A tyrosine sits on a loop at the edge of this binding site, beside a run of strands where hydrophobic side chains alternate with charged ones, many of them acidic. The target is a DUF2283 domain-containing protein from the DPANN group, possibly just one domain of it, and the binder is a nanobody. Every structure here is computed, and every shift in binding is a prediction that no measurement has confirmed.

Target sequence: MKTKNLIYNGIGKGVWNYDLKHDILLLKVKNLLYEKSVDIDDYTIHFDPGGLTMGLEIEDASKVLDVSKEALRQISFFRYDILIKGGRIQIKILLLTKSRNKELKLQQDIERVLEQEQTALEVSCSTK

Starting nanobody: QVQLVESGGGSVQAGGSLRLSCAASGRSVSDYTVAWFRQAPGKERENVAVILRGRGRKYYAESVKGRFTISRDNAKNTVYLQMNSLKPEDTAVYYCAAIFSKFLSADMEEYVQYWGQGTQVTVSS

Folding the sequences together gives this model.
């Protein structure tokens, strides 16, 4: 049976961590189990056993997000939204951070074609 | 379920070489970040080498950079750690770990899905 996971609410359950040395940003839902991942460009999407996304990871994050590494150490808020439908994935990211005592708002909106079939879903994760 | 089995440990004289193997079953090793950790008696476990999931970017601890080489053979579903110019301070139990994330900071052990049982490496003067 193909499960339709149209809305997953990770709002307020997001945690983040940034690896400064290797420039890797991890955004994930707190306390979810891991099952598998899909790699798309510099993004990795992590899924739980139910097929819902539970994490989003960005390699070369300062370059991808066009921001200093120091700013990625001071994230005060994030939200991501992931939509998988019709063999495509759309990823929207919002980060609020601080750089040189100024608050910055960073946004990404990307869409890619998936090479492997994935269950259709729409999920969100945020710190608040 | 994935099982990881390390092999290739043993005793060697300083300056010598060993190759450790981490053979996986169940899933492809390329689906995971694979890391080698080591733990000497009385010390905390430390990461020494990593090969990332997917594209296979590699990272090394400063203490082993230039001497150790991590590699992956997808056909044999095995990750290797080639250890050259071994020193007595490399003496430890070496573990391979399969990690779902590319995250490499001090918290990386939180993301480990599977650990091997470990293999002893002893380097004598």
């Amino acid at each position: 049976m193909k499960t339709k996971n149209l809305i997953y609410n990770g709002i307020g359950k997001g945690v983040w961590n940034y690896d400064l040395k290797h420039d890797i940003l991890l955004l994930k839902v707190k306390n979810l189990l891991y099952e598998k991942s899909v790699d798309i460009d510099d993004y990795t999407i992590h899924f739980d056993p139910g097929g819902l996304t539970m994490g989003l990871e960005i390699e070369d994050a300062s370059k991808v997000l066009d921001v200093s590494k120091e700013a990625l150490r001071q994230i005060s808020f994030f939200r991501y939204d992931i939509l998988i439908k019709g063999g495509r994935i759309q990823i929207k990211i919002l980060l609020l951070t601080k750089s040189r005592n100024k608050e910055l708002k960073l946004q990404q909106d990307i869409e890619r074609v998936l090479e492997q079939e994935q269950t259709a879903l729409e999920v969100s994760c945020s710190t608040k | 379920q994935v099982q990881l089995v390390e092999s290739g440990g043993g005793s060697v004289q300083a300056g010598g070489s060993l190759r450790l193997s981490c053979a996986a079953s169940g899933r492809s090793v390329s689906d995971y970040t694979v890391a080698w950790f080591r733990q000497a008696p009385g010390k905390e476990r430390e990461n020494v080498a990593v090969i990332l999931r997917g594209r296979g970017r590699k990272y090394y601890a400063e203490s082993v950079k230039g001497r150790f080489t991590i590699s992956r053979d997808n056909a044999k579903n095995t990750v290797y750690l080639q250890m050259n110019s071994l020193k007595p301070e490399d003496t430890a139990v070496y573990y391979c770990a399969a990690i779902f994330s590319k995250f490499l900071s001090a918290d990386m052990e939180e993301y480990v899905q599977y650990w091997g049982q470990g293999t002893q490496v002893t380097v004598s003067s």

Numbering runs sequentially along each chain, with no antibody scheme. The loop tyrosine is the target's Tyr34, and the nanobody meets it with Phe100 and Gln113 of CDR3. Between those positions, CDR3 crosses the target's strands, with backbone hydrogen bonds to the target's Glu57 and Asp19, while arginines in CDR1 and CDR2 pair with acidic residues. Each candidate mutates the best nanobody so far, the working design, and is compared with it.

Q: What happens to predicted binding if we go with Glu110Arg?

A: Very little, so the working design stays. This CDR3 position makes no steady contact with the target as either glutamate or arginine, which probably explains why reversing its charge goes unnoticed. Elsewhere, the binder's Phe100 picks up the target's Met54.

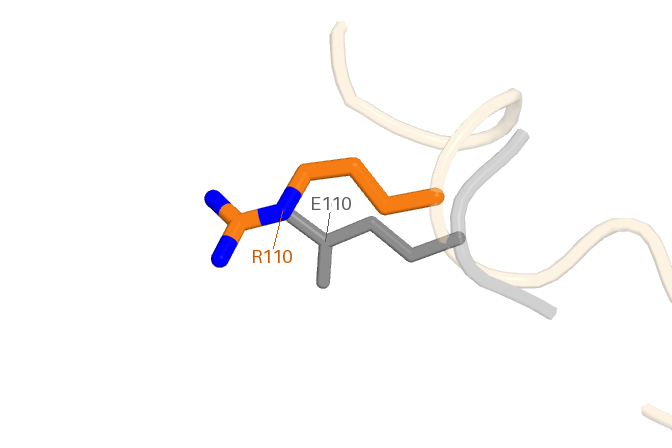
Glu110Arg, with the old side chain gray and the new one orange; target residues are blue in these close-ups, though none is near enough to appear here. These views use one predicted model apiece and draw its polar contacts as dashes; the text counts only contacts that most of the models share.

Q: How does the Tyr59Ile variant bind compared with the working design?

A: About equally in the model, and it is not kept. Both side chains at this CDR2 position rest against the target's His22, so the contact apparently needs no aromatic ring. Nearby binder arginines gain contacts, including a salt bridge from Arg55 to the target's Asp60, with no clear payoff.

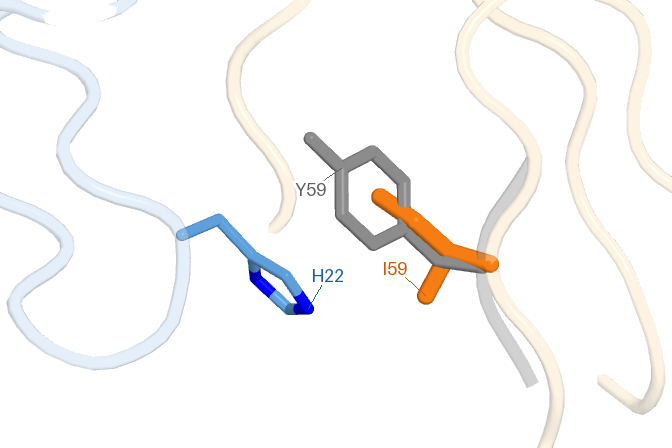
Tyr59Ile beside the target's His22.

Q: Which label fits Phe100Tyr+Leu104Val: beneficial, detrimental or neutral?

A: Beneficial, by prediction, and the pair enters the working design. In CDR3, Tyr100 keeps the phenylalanine's contacts with the target's Tyr34 and His46 and also reaches Met54. Val104 still touches the target's His22 and holds the backbone hydrogen bond to Asp19, adding another to His22. Either mutation could be responsible, since they arrive together.

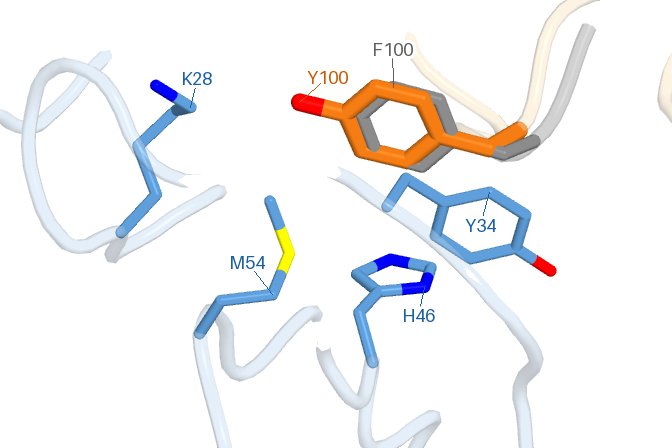
Phe100Tyr with the target's Lys28, Tyr34, His46 and Met54.

Q: Is predicted binding enhanced by Tyr111Trp?

A: No, it is diminished, and Tyr111 stays. Both rings lie against the target's Leu26 and Lys28, but with tryptophan the binder's Asp107 loses its hydrogen bond to the target's Asn17. The larger ring may disturb this stretch of CDR3 without finding anything new to grip.

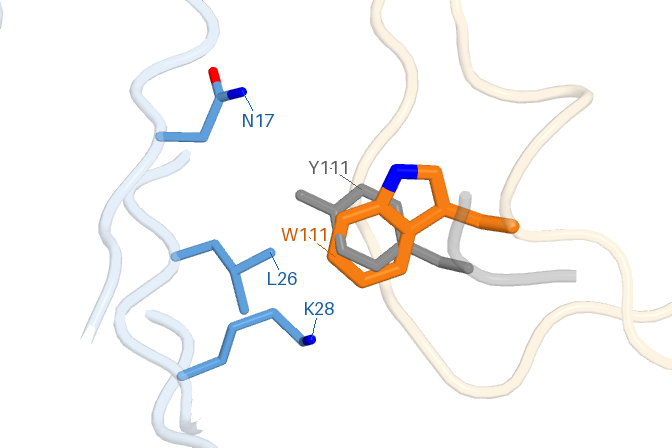
Tyr111Trp with the target's Asn17, Leu26 and Lys28.

Q: What does Arg57Phe do to modelled binding?

A: It gets much weaker, so the mutation is dropped. In the working design, Arg57 of CDR2 forms a salt bridge with the target's Asp60, whereas phenylalanine finds no steady partner. The binder's Arg55 also loses its bridge to the target's Asp42, and Phe103 trades the target's Tyr18 for Ile24. A neutral ring seems a poor match for these acidic loops.

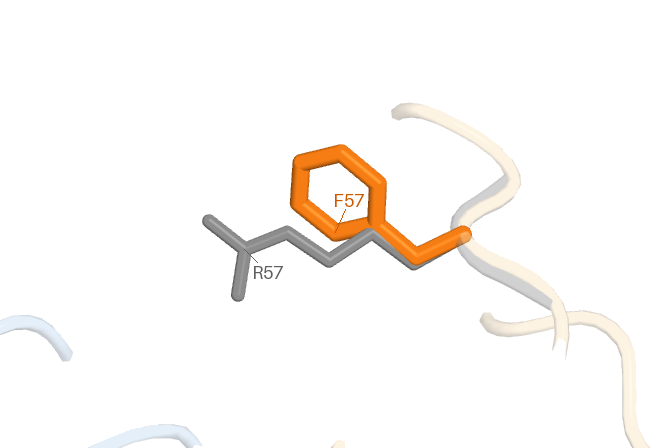
Arg57Phe, with the old binder laid onto the new pose and no target residue close enough to draw.

Q: How does Thr33Ser compare with the working design?

A: It is predicted to bind more tightly and is carried forward. The contacts don't explain why: neither residue at this CDR1 position steadily touches the target, and the only difference is that the binder's Lys102 no longer leans on the target's Glu57.

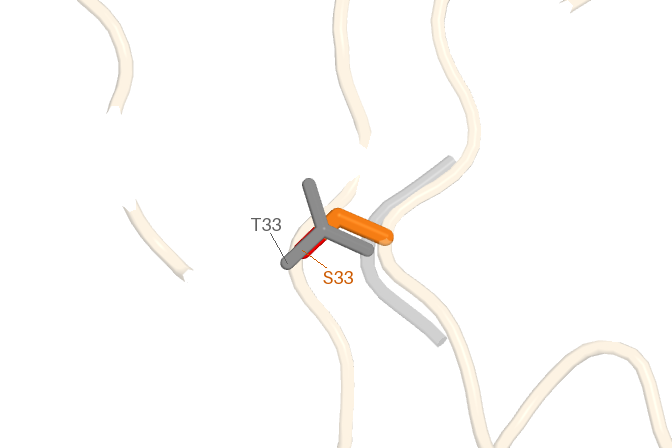
Thr33Ser, with no target residue within drawing range.

Q: Is Tyr100Lys+Ser101Thr beneficial, detrimental or neutral?

A: Strongly detrimental in the prediction, and neither mutation is kept. Lys100 touches the target's Tyr34 but lets go of His46 and Met54. Thr101 settles against His46 and gives up the serine's hydrogen bond to the target's Glu57. More distant contacts go too, including the hydrogen bond from the binder's Arg27 to the backbone of the target's Glu35. Both positions lose something, so the blame can't be divided.

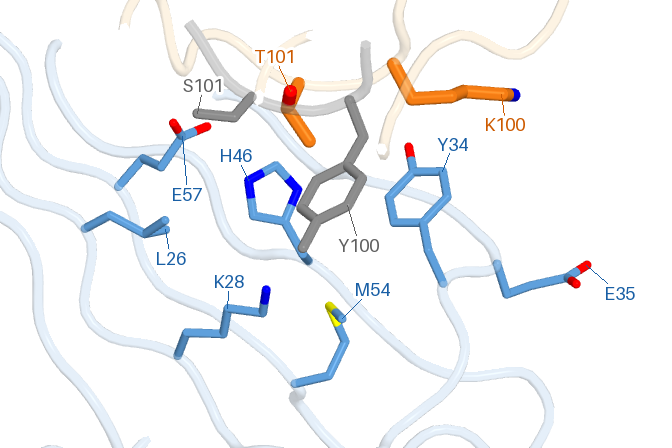
Tyr100Lys+Ser101Thr amid the target's Tyr34, His46, Met54 and Glu57.

Q: Does going back with Tyr100Phe enhance computed binding?

A: No, it weakens it, and the tyrosine stays. This isolates one half of the earlier Phe100Tyr+Leu104Val pair and suggests that the hydroxyl is worth having. The contacts don't reveal how it helps, because both rings touch the target's Tyr34, His46 and Met54.

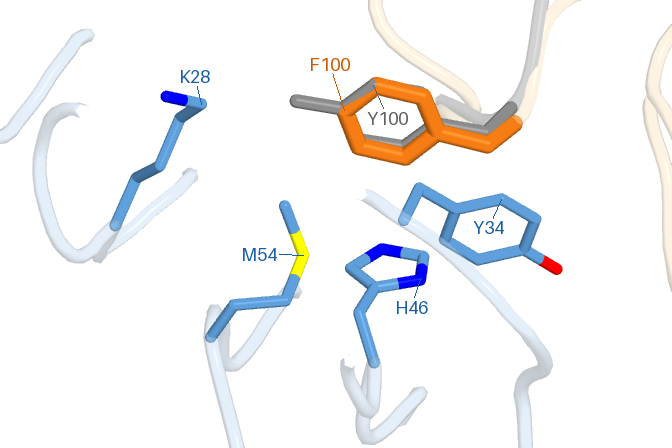
Tyr100Phe with the target's Lys28, Tyr34, His46 and Met54.

Q: What happens to predicted binding with Lys102Asn?

A: It falls sharply, so Lys102 remains. This CDR3 lysine forms salt bridges with the target's Asp39 and Glu59. Asparagine preserves the backbone hydrogen bond to the target's Glu57 but offers Glu59 only a neutral hydrogen bond and misses Asp39. The binder's Arg53 also loses its bond to the target's Ser37. A long, positive side chain appears to be what this acidic patch rewards.

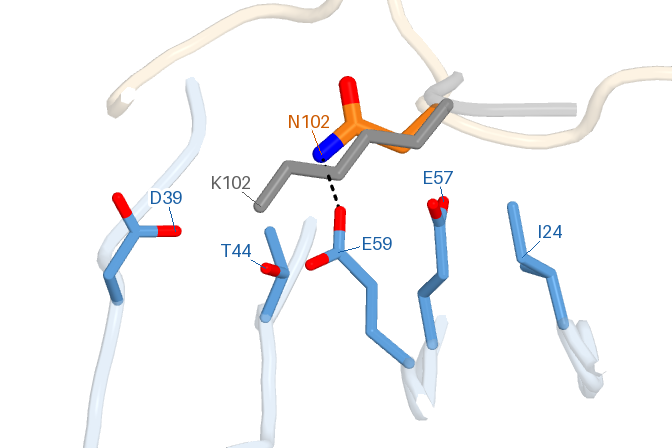
Lys102Asn among the target's Ile24, Asp39, Thr44, Glu57 and Glu59.

Q: How does the Tyr111Glu variant bind relative to the working design?

A: Far more weakly in the model, and it is set aside. Glutamate gains a salt bridge with the target's Lys28 but forfeits the tyrosine's hydrogen bond to Asn17 and its contact with Leu26. The binder's Asp107 also releases Asn17, and Gln113 leaves the target's Tyr34. Taken with the tryptophan result, this suggests a spot suited to tyrosine's particular size and hydroxyl, for which a charge pair is no substitute.

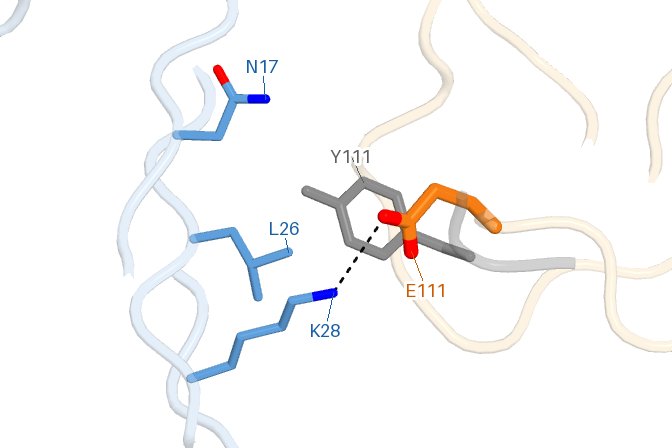
Tyr111Glu with the target's Asn17, Leu26 and Lys28.

Q: Which label does Val104Asn earn: beneficial, detrimental or neutral?

A: Detrimental, as computed, so valine stays. Asparagine keeps the backbone bond to the target's Asp19 and the contact with His22, and even hydrogen-bonds to that histidine. Elsewhere, though, the binder's Lys102 loses the target's Asp39, and Arg53 loses the target's Ser37. The polar side chain may gain its bond at the expense of how the surrounding loops sit.

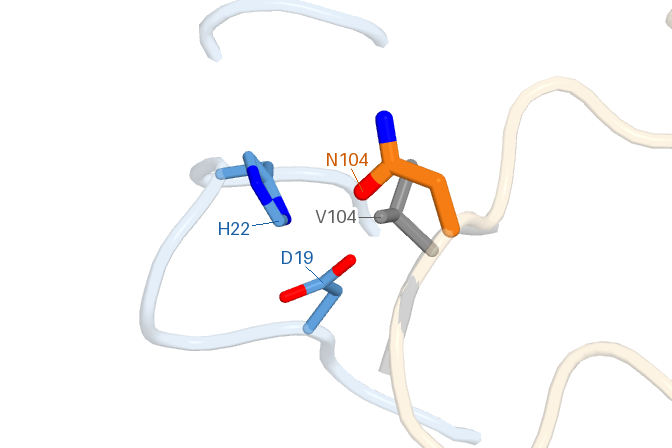
Val104Asn with the target's Asp19 and His22.

Q: Is modelled binding enhanced by Tyr32Pro+Tyr100Phe?

A: No, it is diminished, and the pair is discarded. Proline removes the contact between Tyr32 of CDR1 and the target's Tyr34. Phe100 keeps the tyrosine's partners and adds the target's Lys28, while the binder's Ser105 loses its backbone bond to the target's Asp19. Tyr100Phe is already unfavorable alone, so the proline's share is unclear.

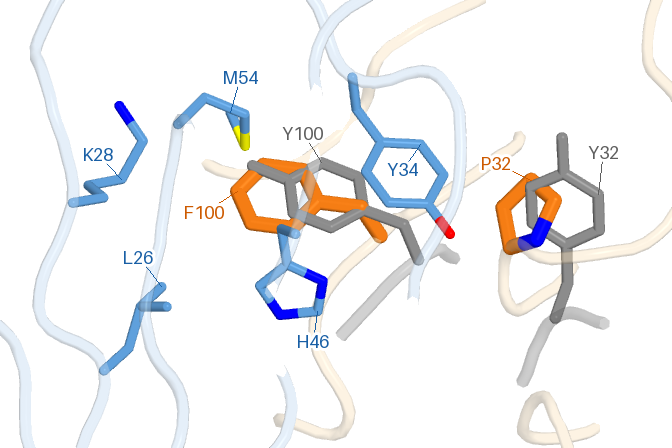
Tyr32Pro+Tyr100Phe with the target's Leu26, Lys28, Tyr34, His46 and Met54.

Q: What happens to predicted binding if we go with Phe103Ile?

A: It improves, and Ile103 joins the working design. The CDR3 phenylalanine spreads across the target's Asn17, Tyr18, Asp19, Ile24 and Leu26. Isoleucine gives up Tyr18 and Asp19, keeps the rest, and makes a backbone hydrogen bond to the target's Glu57. The binder's Arg53 and Arg55 gain the target's Thr44 and Asp60, respectively, although Tyr32 and Gln113 lose some hold on the target's Tyr34. A compact, branched side chain plausibly lets the loop sit closer to the strands.

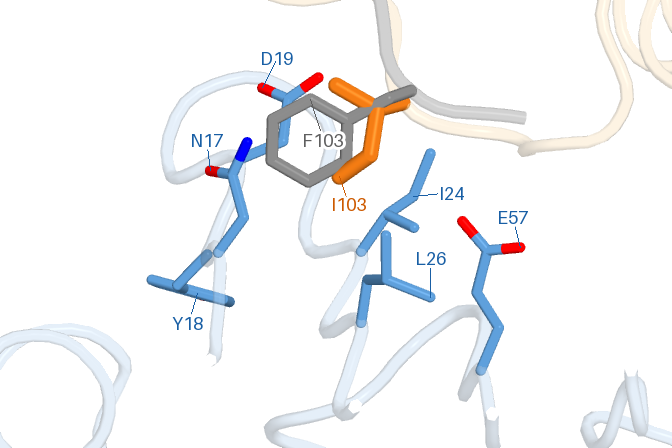
Phe103Ile with the target's Asn17, Tyr18, Asp19, Ile24, Leu26 and Glu57.

Q: How does Tyr100His+Ser105Arg bind next to the working design?

A: Much more weakly, according to the prediction, so neither change survives. His100 retains the target's Tyr34 but not His46 or Met54. Arg105 swaps the serine's backbone bond to the target's Asp19 for a hydrogen bond to Asn17. The binder's Asp107 loses that same asparagine, perhaps displaced, and Tyr111 slips off the target's Leu26. Either mutation could account for the drop.

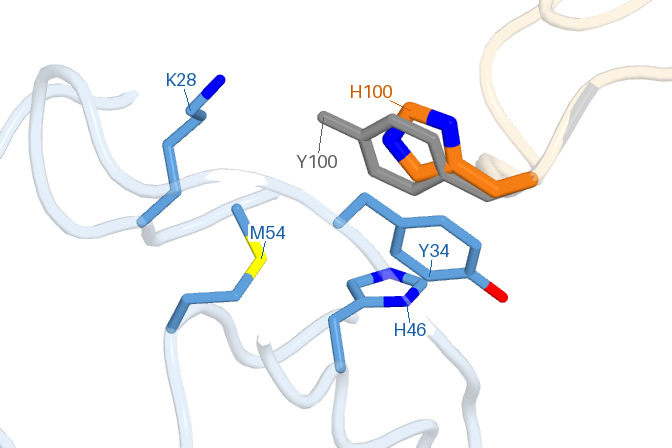
Tyr100His with the target's Lys28, Tyr34, His46 and Met54.

Q: Is Ser28Thr+Ala106Pro beneficial, detrimental or neutral?

A: Neutral in the model, and the working design is unchanged. Position 28 in CDR1 and position 106 in CDR3 have no steady target contact before or after. The binder's Arg55 loses its bridge to the target's Asp60 at no evident cost.

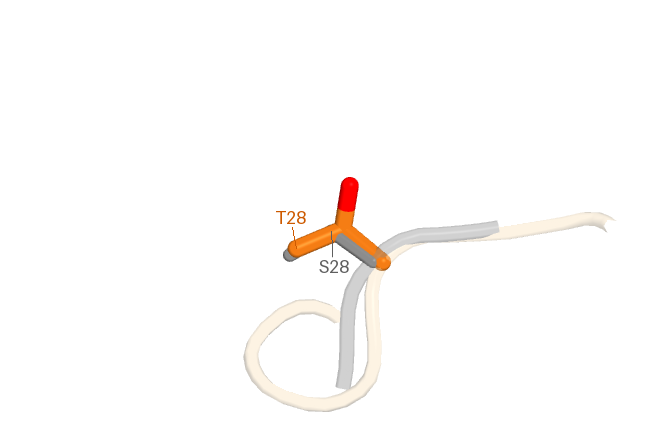
Ser28Thr, with no target residue near enough to show.

Q: Does Tyr100Asp+Val104Ala enhance predicted binding?

A: No, it weakens it, and the pair is not adopted. Asp100 touches only the target's Tyr34, abandoning His46 and Met54, while Ala104 preserves valine's contacts with the target's Asp19 and His22. In CDR2, Arg53 and Arg57 loosen their hold. The lost ring is a likely culprit, but the smaller alanine could contribute too.

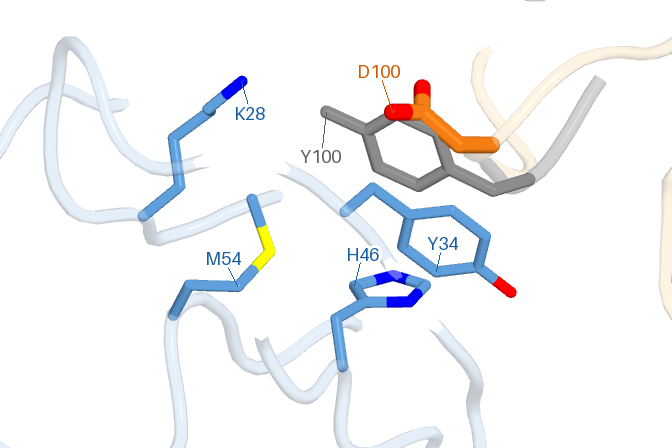
Tyr100Asp with the target's Lys28, Tyr34, His46 and Met54.

Q: What does Tyr100Thr+Lys102Leu do to computed binding?

A: It gets far weaker, and both mutations are dropped. Thr100 reaches the target's Tyr34 alone. Leu102 matches the lysine's nonpolar contacts with the target's Ile24, Glu57 and Glu59 and keeps the backbone bond, but cannot hydrogen-bond to Thr44 or form the salt bridge with Glu59. The binder's Arg53 and Arg57 lose contacts as well. The result fits a need for both ring and charge, without separating them.

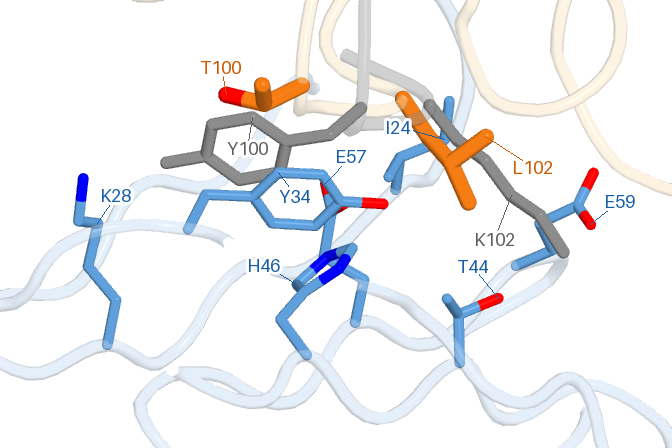
Tyr100Thr+Lys102Leu with the target's Ile24, Tyr34, Thr44, His46, Glu57 and Glu59.

Q: How does the Gln113Ala variant bind compared with the working design?

A: More weakly, by prediction, so glutamine stays. Alanine still touches the target's Tyr34, and the binder's Tyr32 returns to that ring. However, Ile103 and Ser105 lose their backbone bonds to the target's Glu57 and Asp19, respectively. The longer glutamine may help hold CDR3 in position.

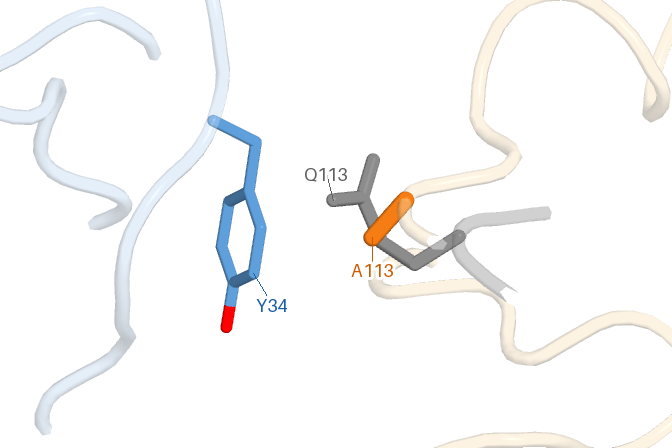
Gln113Ala beside the target's Tyr34.

The best design overall carries Thr33Ser+Phe100Tyr+Phe103Ile+Leu104Val. It is predicted to bind far better than the starting nanobody, with a confidently modelled interface.

Final nanobody: QVQLVESGGGSVQAGGSLRLSCAASGRSVSDYSVAWFRQAPGKERENVAVILRGRGRKYYAESVKGRFTISRDNAKNTVYLQMNSLKPEDTAVYYCAAIYSKIVSADMEEYVQYWGQGTQVTVSS

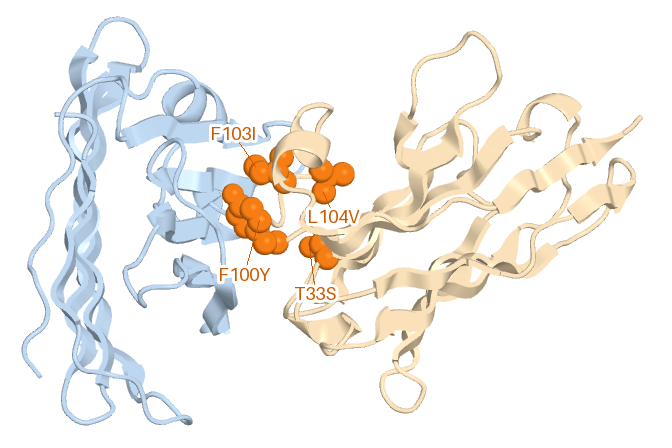
The final complex, with the target pale blue, the binder pale orange and the side chains that differ from the start as orange spheres.

So what does this target want? The predictions favor a CDR3 that keeps its backbone bonded to the target's Glu57 and Asp19. They favor tyrosine at binder position 100, covering the target's Tyr34, His46 and Met54, followed by a serine that bonds to Glu57 and a lysine that pairs with Glu59. Isoleucine suits position 103, over the target's Ile24 and Leu26, and valine does better than asparagine at 104, beside His22. Further along, the favored residues are Tyr111, against the target's Asn17, Leu26 and Lys28, and Gln113, against Tyr34.

Outside CDR3, the models favor arginines at binder positions 53, 55 and 57 facing the target's Asp39, Asp42, Glu59 and Asp60, though only 57 is tested directly. Serine at binder position 33 helps for no visible reason, and the changes tried at 28, 59, 106 and 110 make little difference. The predictions argue against removing positive charge opposite the acidic patch, replacing the tyrosine at 100 or 111, shortening Gln113, and accepting a new polar contact at the cost of those already in place.